Side-chain replacements in a nanobody directed against a TipAS domain

The surface covered by this nanobody combines a loop rich in aromatic and charged residues with helices that present aliphatic, acidic and aromatic side chains. It belongs to a bacterial TipAS antibiotic-recognition domain-containing protein.

Target sequence: MNEEILNKGYSASLEFGENFHKPIIDIVAELYPYIPDDEKNSIADYIGQTRDAIENFFYDKYDYKNEKANKELQHQGKQWIEKKYCWMNSENINRAAVQGMYYAWHS

Starting nanobody sequence: EVQLVESGGGLVQPGRSLTLSCAASGFIRSIRWYGWYRQAPGKQRELVAAMRAGLTYYADSVKGRFTISRDNAKNSIYLQMNSLRPEDTALYYCAALNRRAGVLYWGQGTQVTVSS

In silico complex, binder last:
Amino acid sequence: MNEEILNKGYSASLEFGENFHKPIIDIVAELYPYIPDDEKNSIADYIGQTRDAIENFFYDKYDYKNEKANKELQHQGKQWIEKKYCWMNSENINRAAVQGMYYAWHS
Amino acid sequence: EVQLVESGGGLVQPGRSLTLSCAASGFIRSIRWYGWYRQAPGKQRELVAAMRAGLTYYADSVKGRFTISRDNAKNSIYLQMNSLRPEDTALYYCAALNRRAGVLYWGQGTQVTVSS
Repeated sequence: MNEEILNKGYSASLEFGENFHKPIIDIVAELYPYIPDDEKNSIADYIGQTRDAIENFFYDKYDYKNEKANKELQHQGKQWIEKKYCWMNSENINRAAVQGMYYAWHS
Repeated sequence: EVQLVESGGGLVQPGRSLTLSCAASGFIRSIRWYGWYRQAPGKQRELVAAMRAGLTYYADSVKGRFTISRDNAKNSIYLQMNSLRPEDTALYYCAALNRRAGVLYWGQGTQVTVSS
């Protein structure tokens, strides 16, 4: 998959913007209307899987009662994301970690 | 498996209020988004409200009148419906959803009828 497409699609999928209620497939179709439908579906599915994996990482490790551990968690999460998703740019890694911490805190 | 059970529907007069409840049970830990859909006779099912972790969405037709909320201790999702109109008459469904696949689980629905 093209790294530029993945980064733009992932960035547009994050909740702190106007697209927070849209299905990822609709976001991908809007950004890249001319790519084949099977490619749009594969990209949207992979972005969704990536979001789920990152959110689960923070959900599984967040400890409401341990502020020190939670500070370390955000840093550890960024490092884990960078290793697992080598295509992801630094802006998206940072936003993914912030969003992951936000959802874990509000869970 | 996740089970969603709606309650609180009924017959009410225009201008009145009604609170719908949705009890979620089963393996709910993985559920990120909850929503309320409605289906009026002869119409397609439509998203009315959705929420995740303090973020909320409302259809334009209900904005300012309806409020979605969650009680994590009771694993329950609510739809407060104020200033009800006849066009709000529908079968209301609680849903667990994600942004990749749409609705994962549906409730069986609760009828709301707004009539004089």

Binding has not been measured; all structures and effects described here are predictions. Residues are numbered sequentially along each chain, without an antibody numbering scheme. Each trial is compared with the parent sequence, the best design up to that point.

Trial 1 combines R32->E in CDR1 of the nanobody with R100->M in CDR3. The starting design has no reliable placement on the target, so neither arginine has assignable contacts. Predicted affinity decreases, and the parent sequence is kept. The variant cannot be placed either, although losing positive charge may suit an acidic surface poorly.

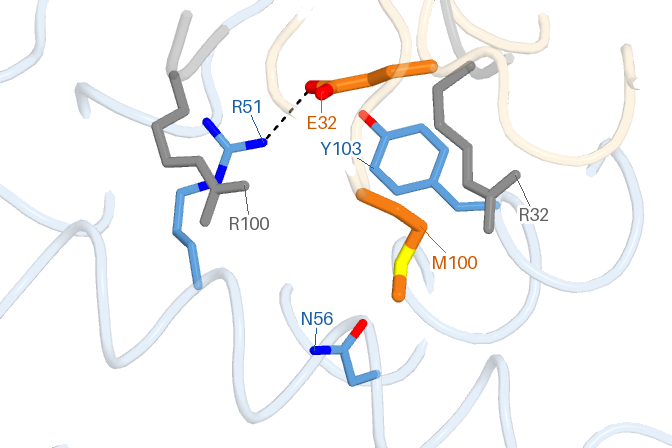
R32->E and R100->M near target R51, N56 and Y103, with the old binder laid onto the new pose (old side chains gray, new ones orange, target residues blue). Dashes in these pictures mark polar contacts in a single prediction; the text follows the consensus of the predictions, so the two can differ.

Trial 2 makes A53->G in CDR2 and V103->Q in CDR3, again at positions whose contacts are unknown. The pair is disfavored by the calculation and set aside. The binding mode remains uncertain and offers no structural explanation.

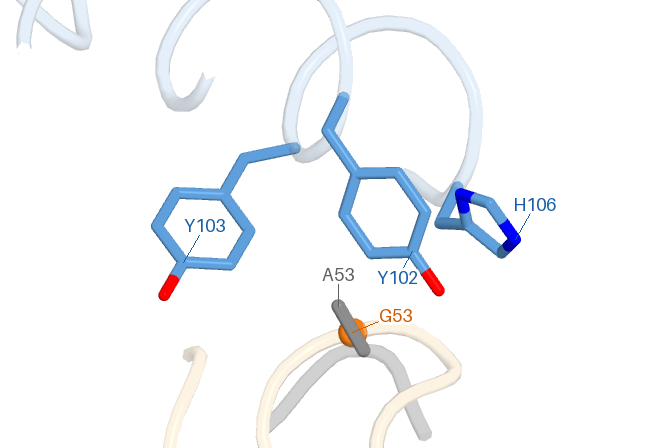
A53->G beside target Y102, Y103 and H106.

In trial 3, W33->I in CDR1 and R100->A shorten two large side chains with no established partners. Predicted affinity increases, and both replacements enter the parent sequence. A defined complex now emerges, with I33 against F20 and H21 of the target loop and A100 against G48 of a target helix. Smaller side chains may allow a closer approach, but their separate contributions are unknown.

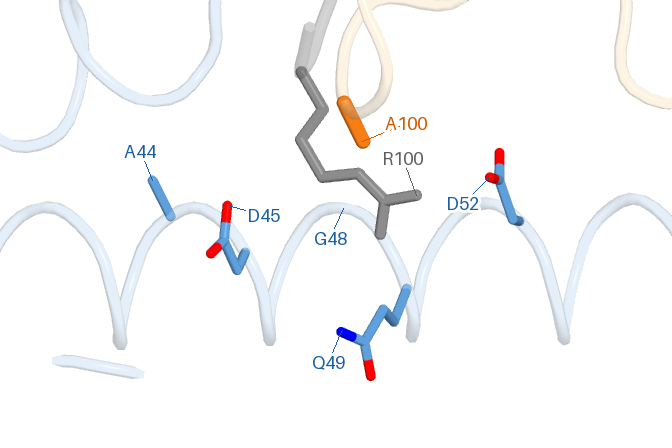
R100->A near target A44, G48 and D52.

Trial 4 introduces R52->L and A53->Y in CDR2. Binder R52 lies against target F20 and Y103 and forms a salt bridge with target E55, despite the nearby positive charge of target R51. Binder A53 touches target Y102 and H106. The combination is predicted to be severely damaging. No dependable complex remains, perhaps because leucine cannot form the ion pair, or because tyrosine crowds a space that fits a methyl group.

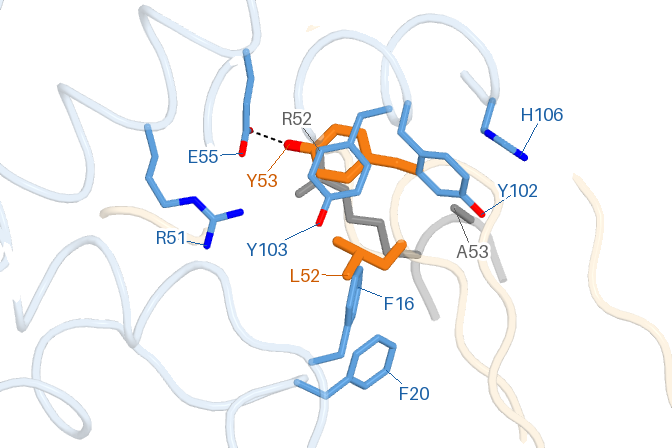
R52->L and A53->Y among target F20, E55, Y102, Y103 and H106.

Trial 5 pairs R52->A, which truncates the partner of target E55, with L55->I in CDR2, where leucine rests on target F16 and F20. Predicted affinity decreases sharply. The nanobody loses its defined placement, and either the missing arginine or the reshaped hydrophobic side chain could be responsible.

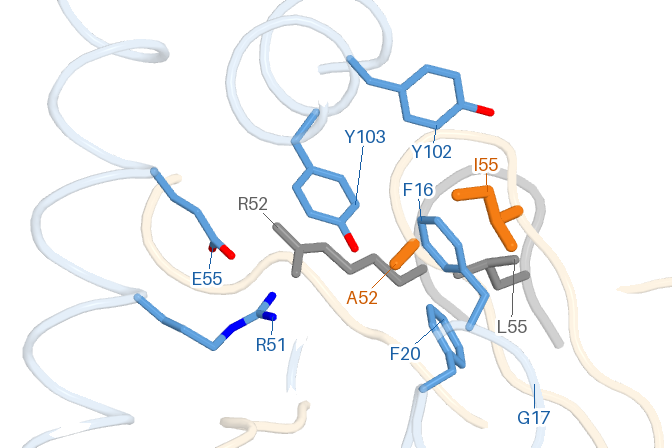
R52->A and L55->I with target F16, F20, E55 and Y103.

Trial 6 makes the single replacement T56->A, at a CDR2 residue that only grazes target E18 and F20. The calculation strongly disfavors it, and the binding mode becomes uncertain. Such light contacts do not explain the result, though the β-branched threonine may help shape CDR2.

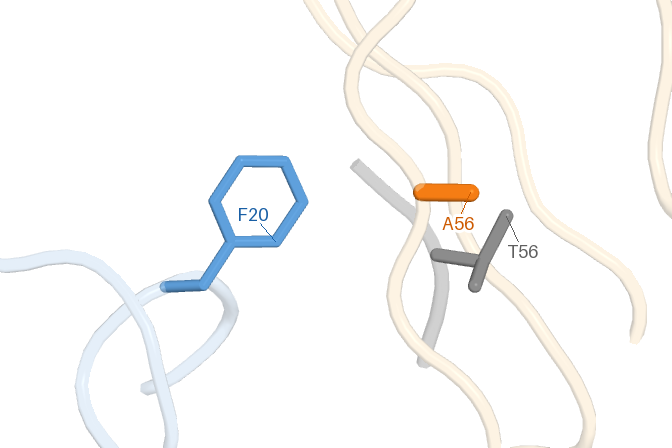
T56->A beside target F20.

In trial 7, G54->M adds a long, flexible side chain where CDR2 just brushes target Y102. The replacement is predicted to be beneficial and is carried forward. M54 lies against target H106, while its backbone forms a hydrogen bond to target Y102. Methionine probably helps by covering a ring that glycine cannot reach.

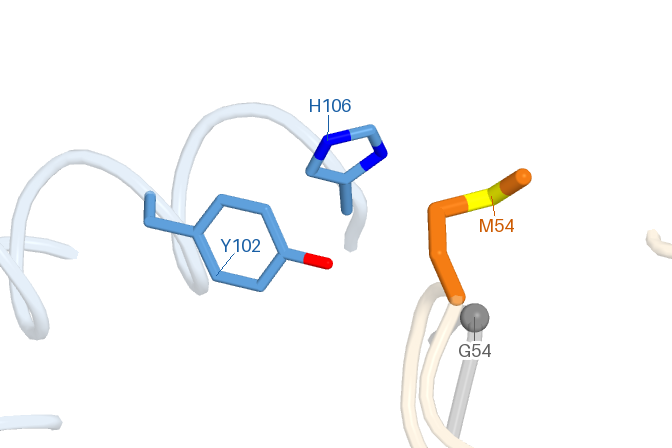
G54->M with target Y102 and H106.

Trial 8 tests L55->I alone, moving the branch point of the side chain that meets target F16 and F20. A large decrease in predicted affinity follows. I55 keeps both partners and adds target Y102 and Y103, but binder I33 loses target H21, and the nanobody's framework residue K63 loses its salt bridge to target E18. Branching nearer the backbone may shift the whole nanobody, so that local gains come at a cost elsewhere.

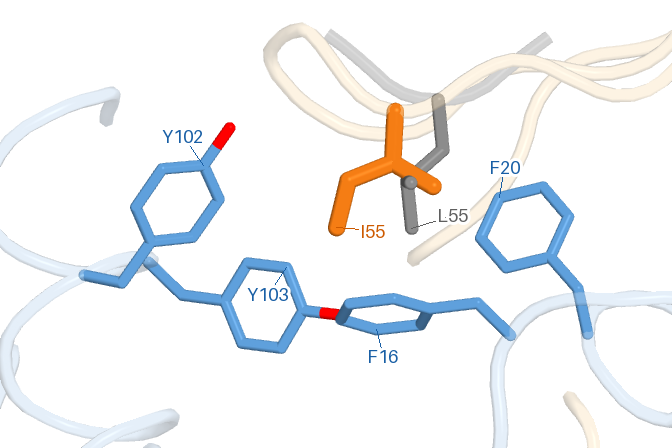
L55->I among target F16, F20, Y102 and Y103.

Trial 9 combines I33->F with A50->G in CDR2. Both original residues face target F20 and H21, the isoleucine closely and the alanine only marginally. This pair is predicted to be highly deleterious, and no reliable complex is obtained. The phenyl ring may be too bulky, or glycine may loosen the backbone; the trial cannot distinguish these effects.

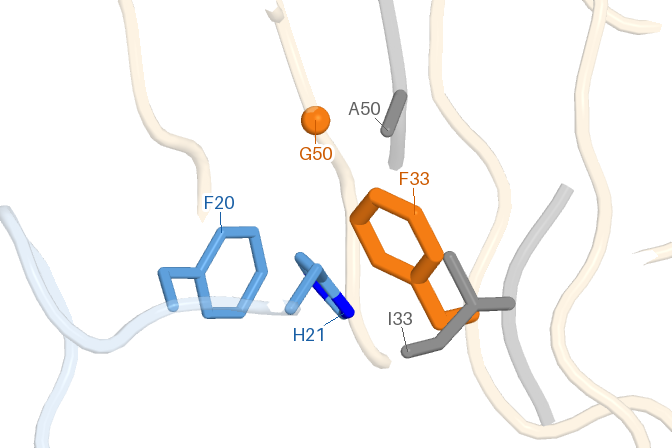
I33->F and A50->G facing target F20 and H21.

Trial 10 changes only the arginine that contacts target F20, E55 and Y103, by R52->V. Predicted affinity decreases steeply, and the variant has no well-defined position. With no second replacement involved, the loss belongs to position 52, where valine presumably lacks both the reach and the charge required.

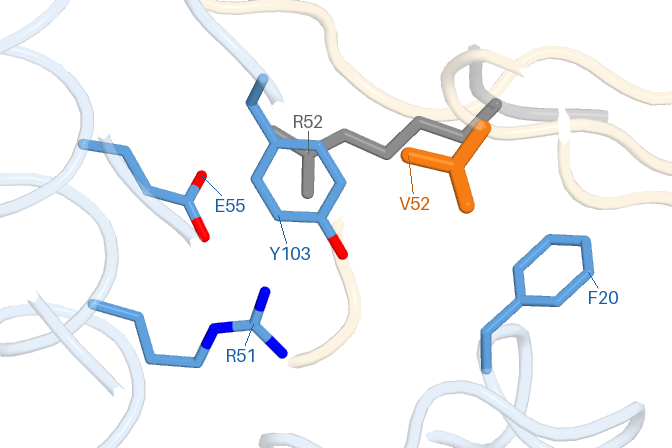
R52->V near target F20, R51, E55 and Y103.

In trial 11, A50->V enlarges the residue that lightly touches target F20 and H21. Valine is disfavored by the calculation. It makes fuller contact with both rings, and binder Y57 gains target E18. However, binder I33 is separated from the two rings, and binder R32 loses its salt bridge to target E55. The extra bulk appears to displace more useful interactions.

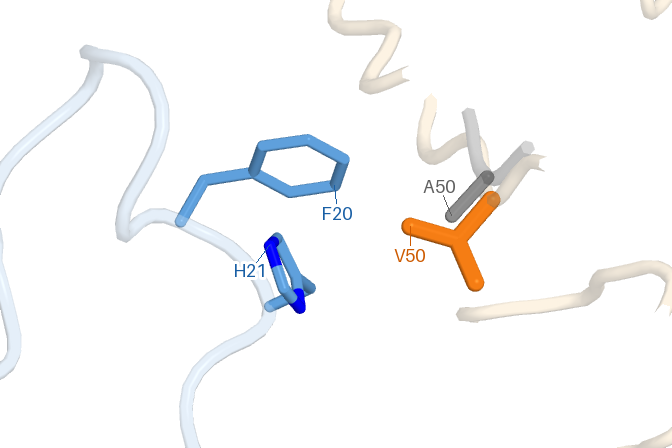
A50->V beside target F20 and H21.

Trial 12 makes R99->K in CDR3. The arginine forms hydrogen bonds to the target backbone at S13, F20 and K22, lies against target F20, H21 and I24, and shares a main-chain hydrogen bond with I24. It is also close to the like-charged target R51. Although charge is conserved, the replacement is predicted to be very damaging. Lysine keeps the bond to I24, touches target S13, K22 and I24, and bonds to the target backbone at N19, F20 and K22. Elsewhere, binder I33 loses target F20 and binder A53 loses target Y102, suggesting that the rearranged network disturbs the other CDRs.

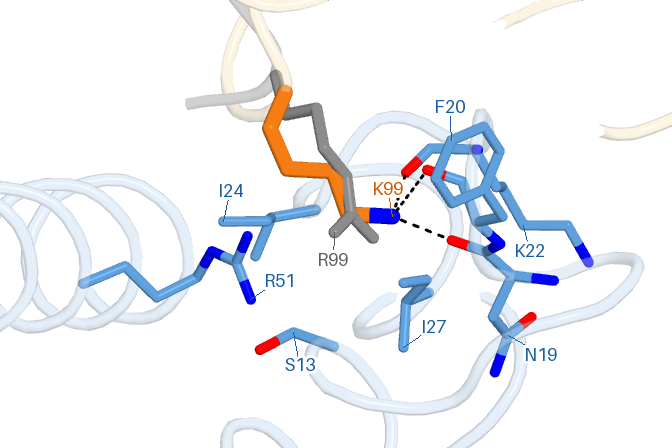
R99->K with target S13, N19, F20, K22 and I24.

Trial 13, I33->V, removes one carbon from a side chain that sits against target F20 and H21. Predicted affinity decreases greatly. Valine scarcely reaches F20, binder A53 and M54 lose their interactions with target Y102, and the salt bridge from binder K63 to target E18 disappears. The full length of isoleucine seems to help seat the entire interface.

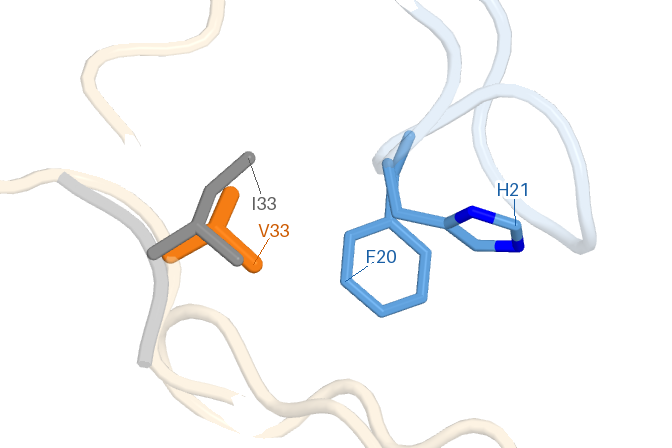
I33->V facing target F20 and H21.

Trial 14 joins Y57->L in CDR2 to R99->K. Both original side chains contact target F20 and H21, and the arginine also bonds to the backbone of that loop. The calculation heavily disfavors the pair and yields no trustworthy placement. Because R99->K is already very damaging alone, little can be inferred about leucine.

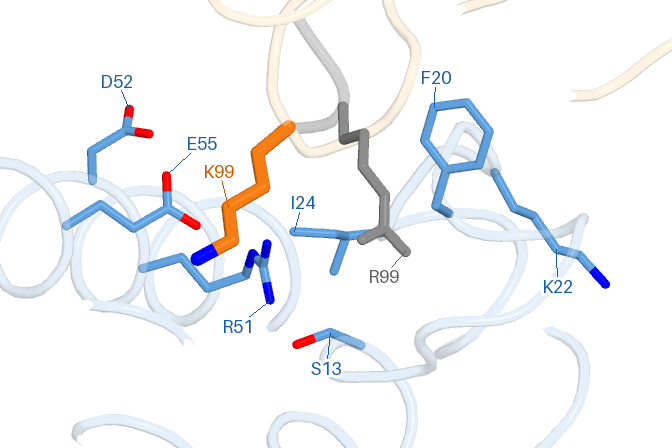
R99->K near target S13, F20, K22 and I24, with the variant laid onto the earlier design's pose.

In trial 15, Y57->Q exchanges the ring lying against target F20 and H21 for a flexible amide. The change is predicted to be strongly deleterious. The complex is no longer well defined, which suggests that these target rings need a broad packing surface that glutamine cannot supply.

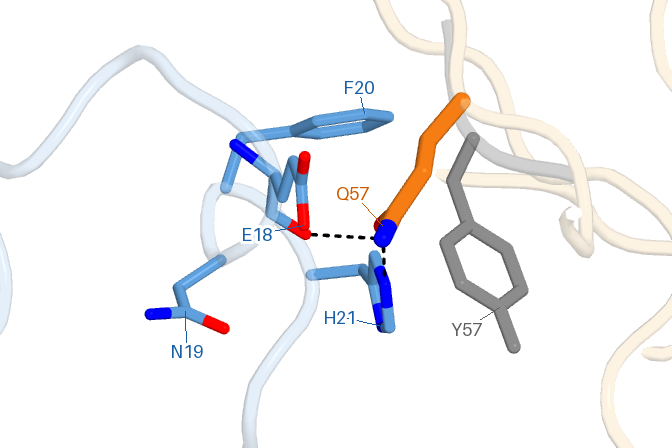
Y57->Q alongside target E18, N19, F20 and H21.

Trial 16, R52->G, deletes the side chain that spans target F20, Y103 and E55. There is a large decrease in predicted affinity, and the binding mode is again unresolved. Leucine, alanine, valine and glycine variants all share this result, consistent with a need for arginine's length and charge.

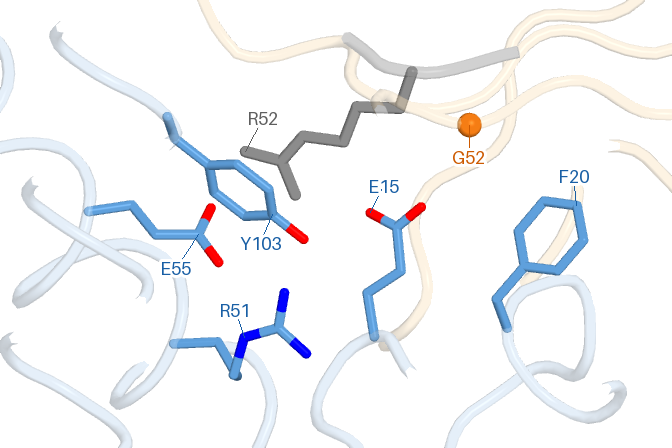
R52->G near target F20, R51, E55 and Y103.

Trial 17 makes R99->Y, replacing the arginine that bonds to the target loop backbone and sits near target R51. Tyrosine is predicted to be advantageous and is retained. It keeps the main-chain hydrogen bond with target I24, lies against target I24, R51, D52 and E55, and forms a hydrogen bond to E55. Binder A100 gains main-chain bonds with target I24 and I25, and binder A50 settles against target H21, although M54 loses its bond to target Y102. A neutral ring probably fits the helical surface while avoiding the repulsion that a positive side chain can meet near target R51.

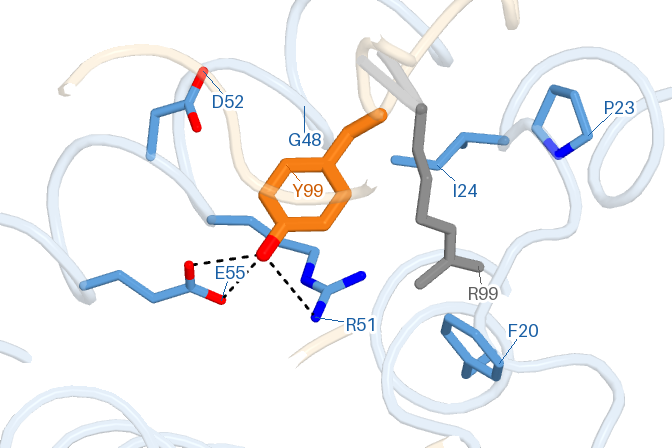
R99->Y among target I24, R51, D52 and E55.

The highest-ranked design of the series thus carries W33->I, G54->M, R99->Y and R100->A. Its predicted affinity is far greater than that of the starting design, although the modelled interface is only moderately certain.

Final nanobody sequence: EVQLVESGGGLVQPGRSLTLSCAASGFIRSIRIYGWYRQAPGKQRELVAAMRAMLTYYADSVKGRFTISRDNAKNSIYLQMNSLRPEDTALYYCAALNYAAGVLYWGQGTQVTVSS

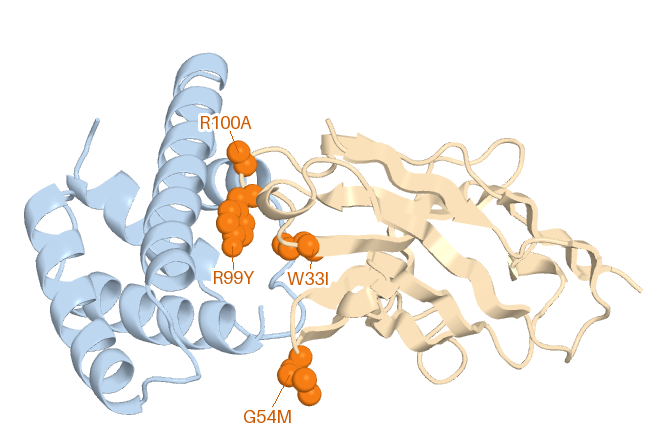
The final complex, with the target pale blue, the nanobody pale orange and the side chains that differ from the start as orange spheres.

The predictions favor a binder that surrounds target F20 and H21 with closely fitted side chains: isoleucine at 33, a small alanine at 50, leucine at 55 and tyrosine at 57, joined by framework L47. Toward the target helices they favor a long, positive arginine at 52 and a neutral aromatic at 99, both reaching target E55. A small residue at 100 is compatible with backbone pairing to target I24 and I25, and methionine at 54 covers target H106. Further modelled salt bridges link binder R29 to target D60, binder R32 to target D52 and E55, and binder K63 to target E18, though none of these binder residues is varied alone.

The changes to avoid, according to the calculation, are short uncharged residues at 52, added bulk at 50, alanine at 56 and loss of the ring at 57. Even the conservative I33->V, L55->I and R99->K are strongly disfavored, so this surface appears to demand the exact shape of a side chain as well as its chemical class.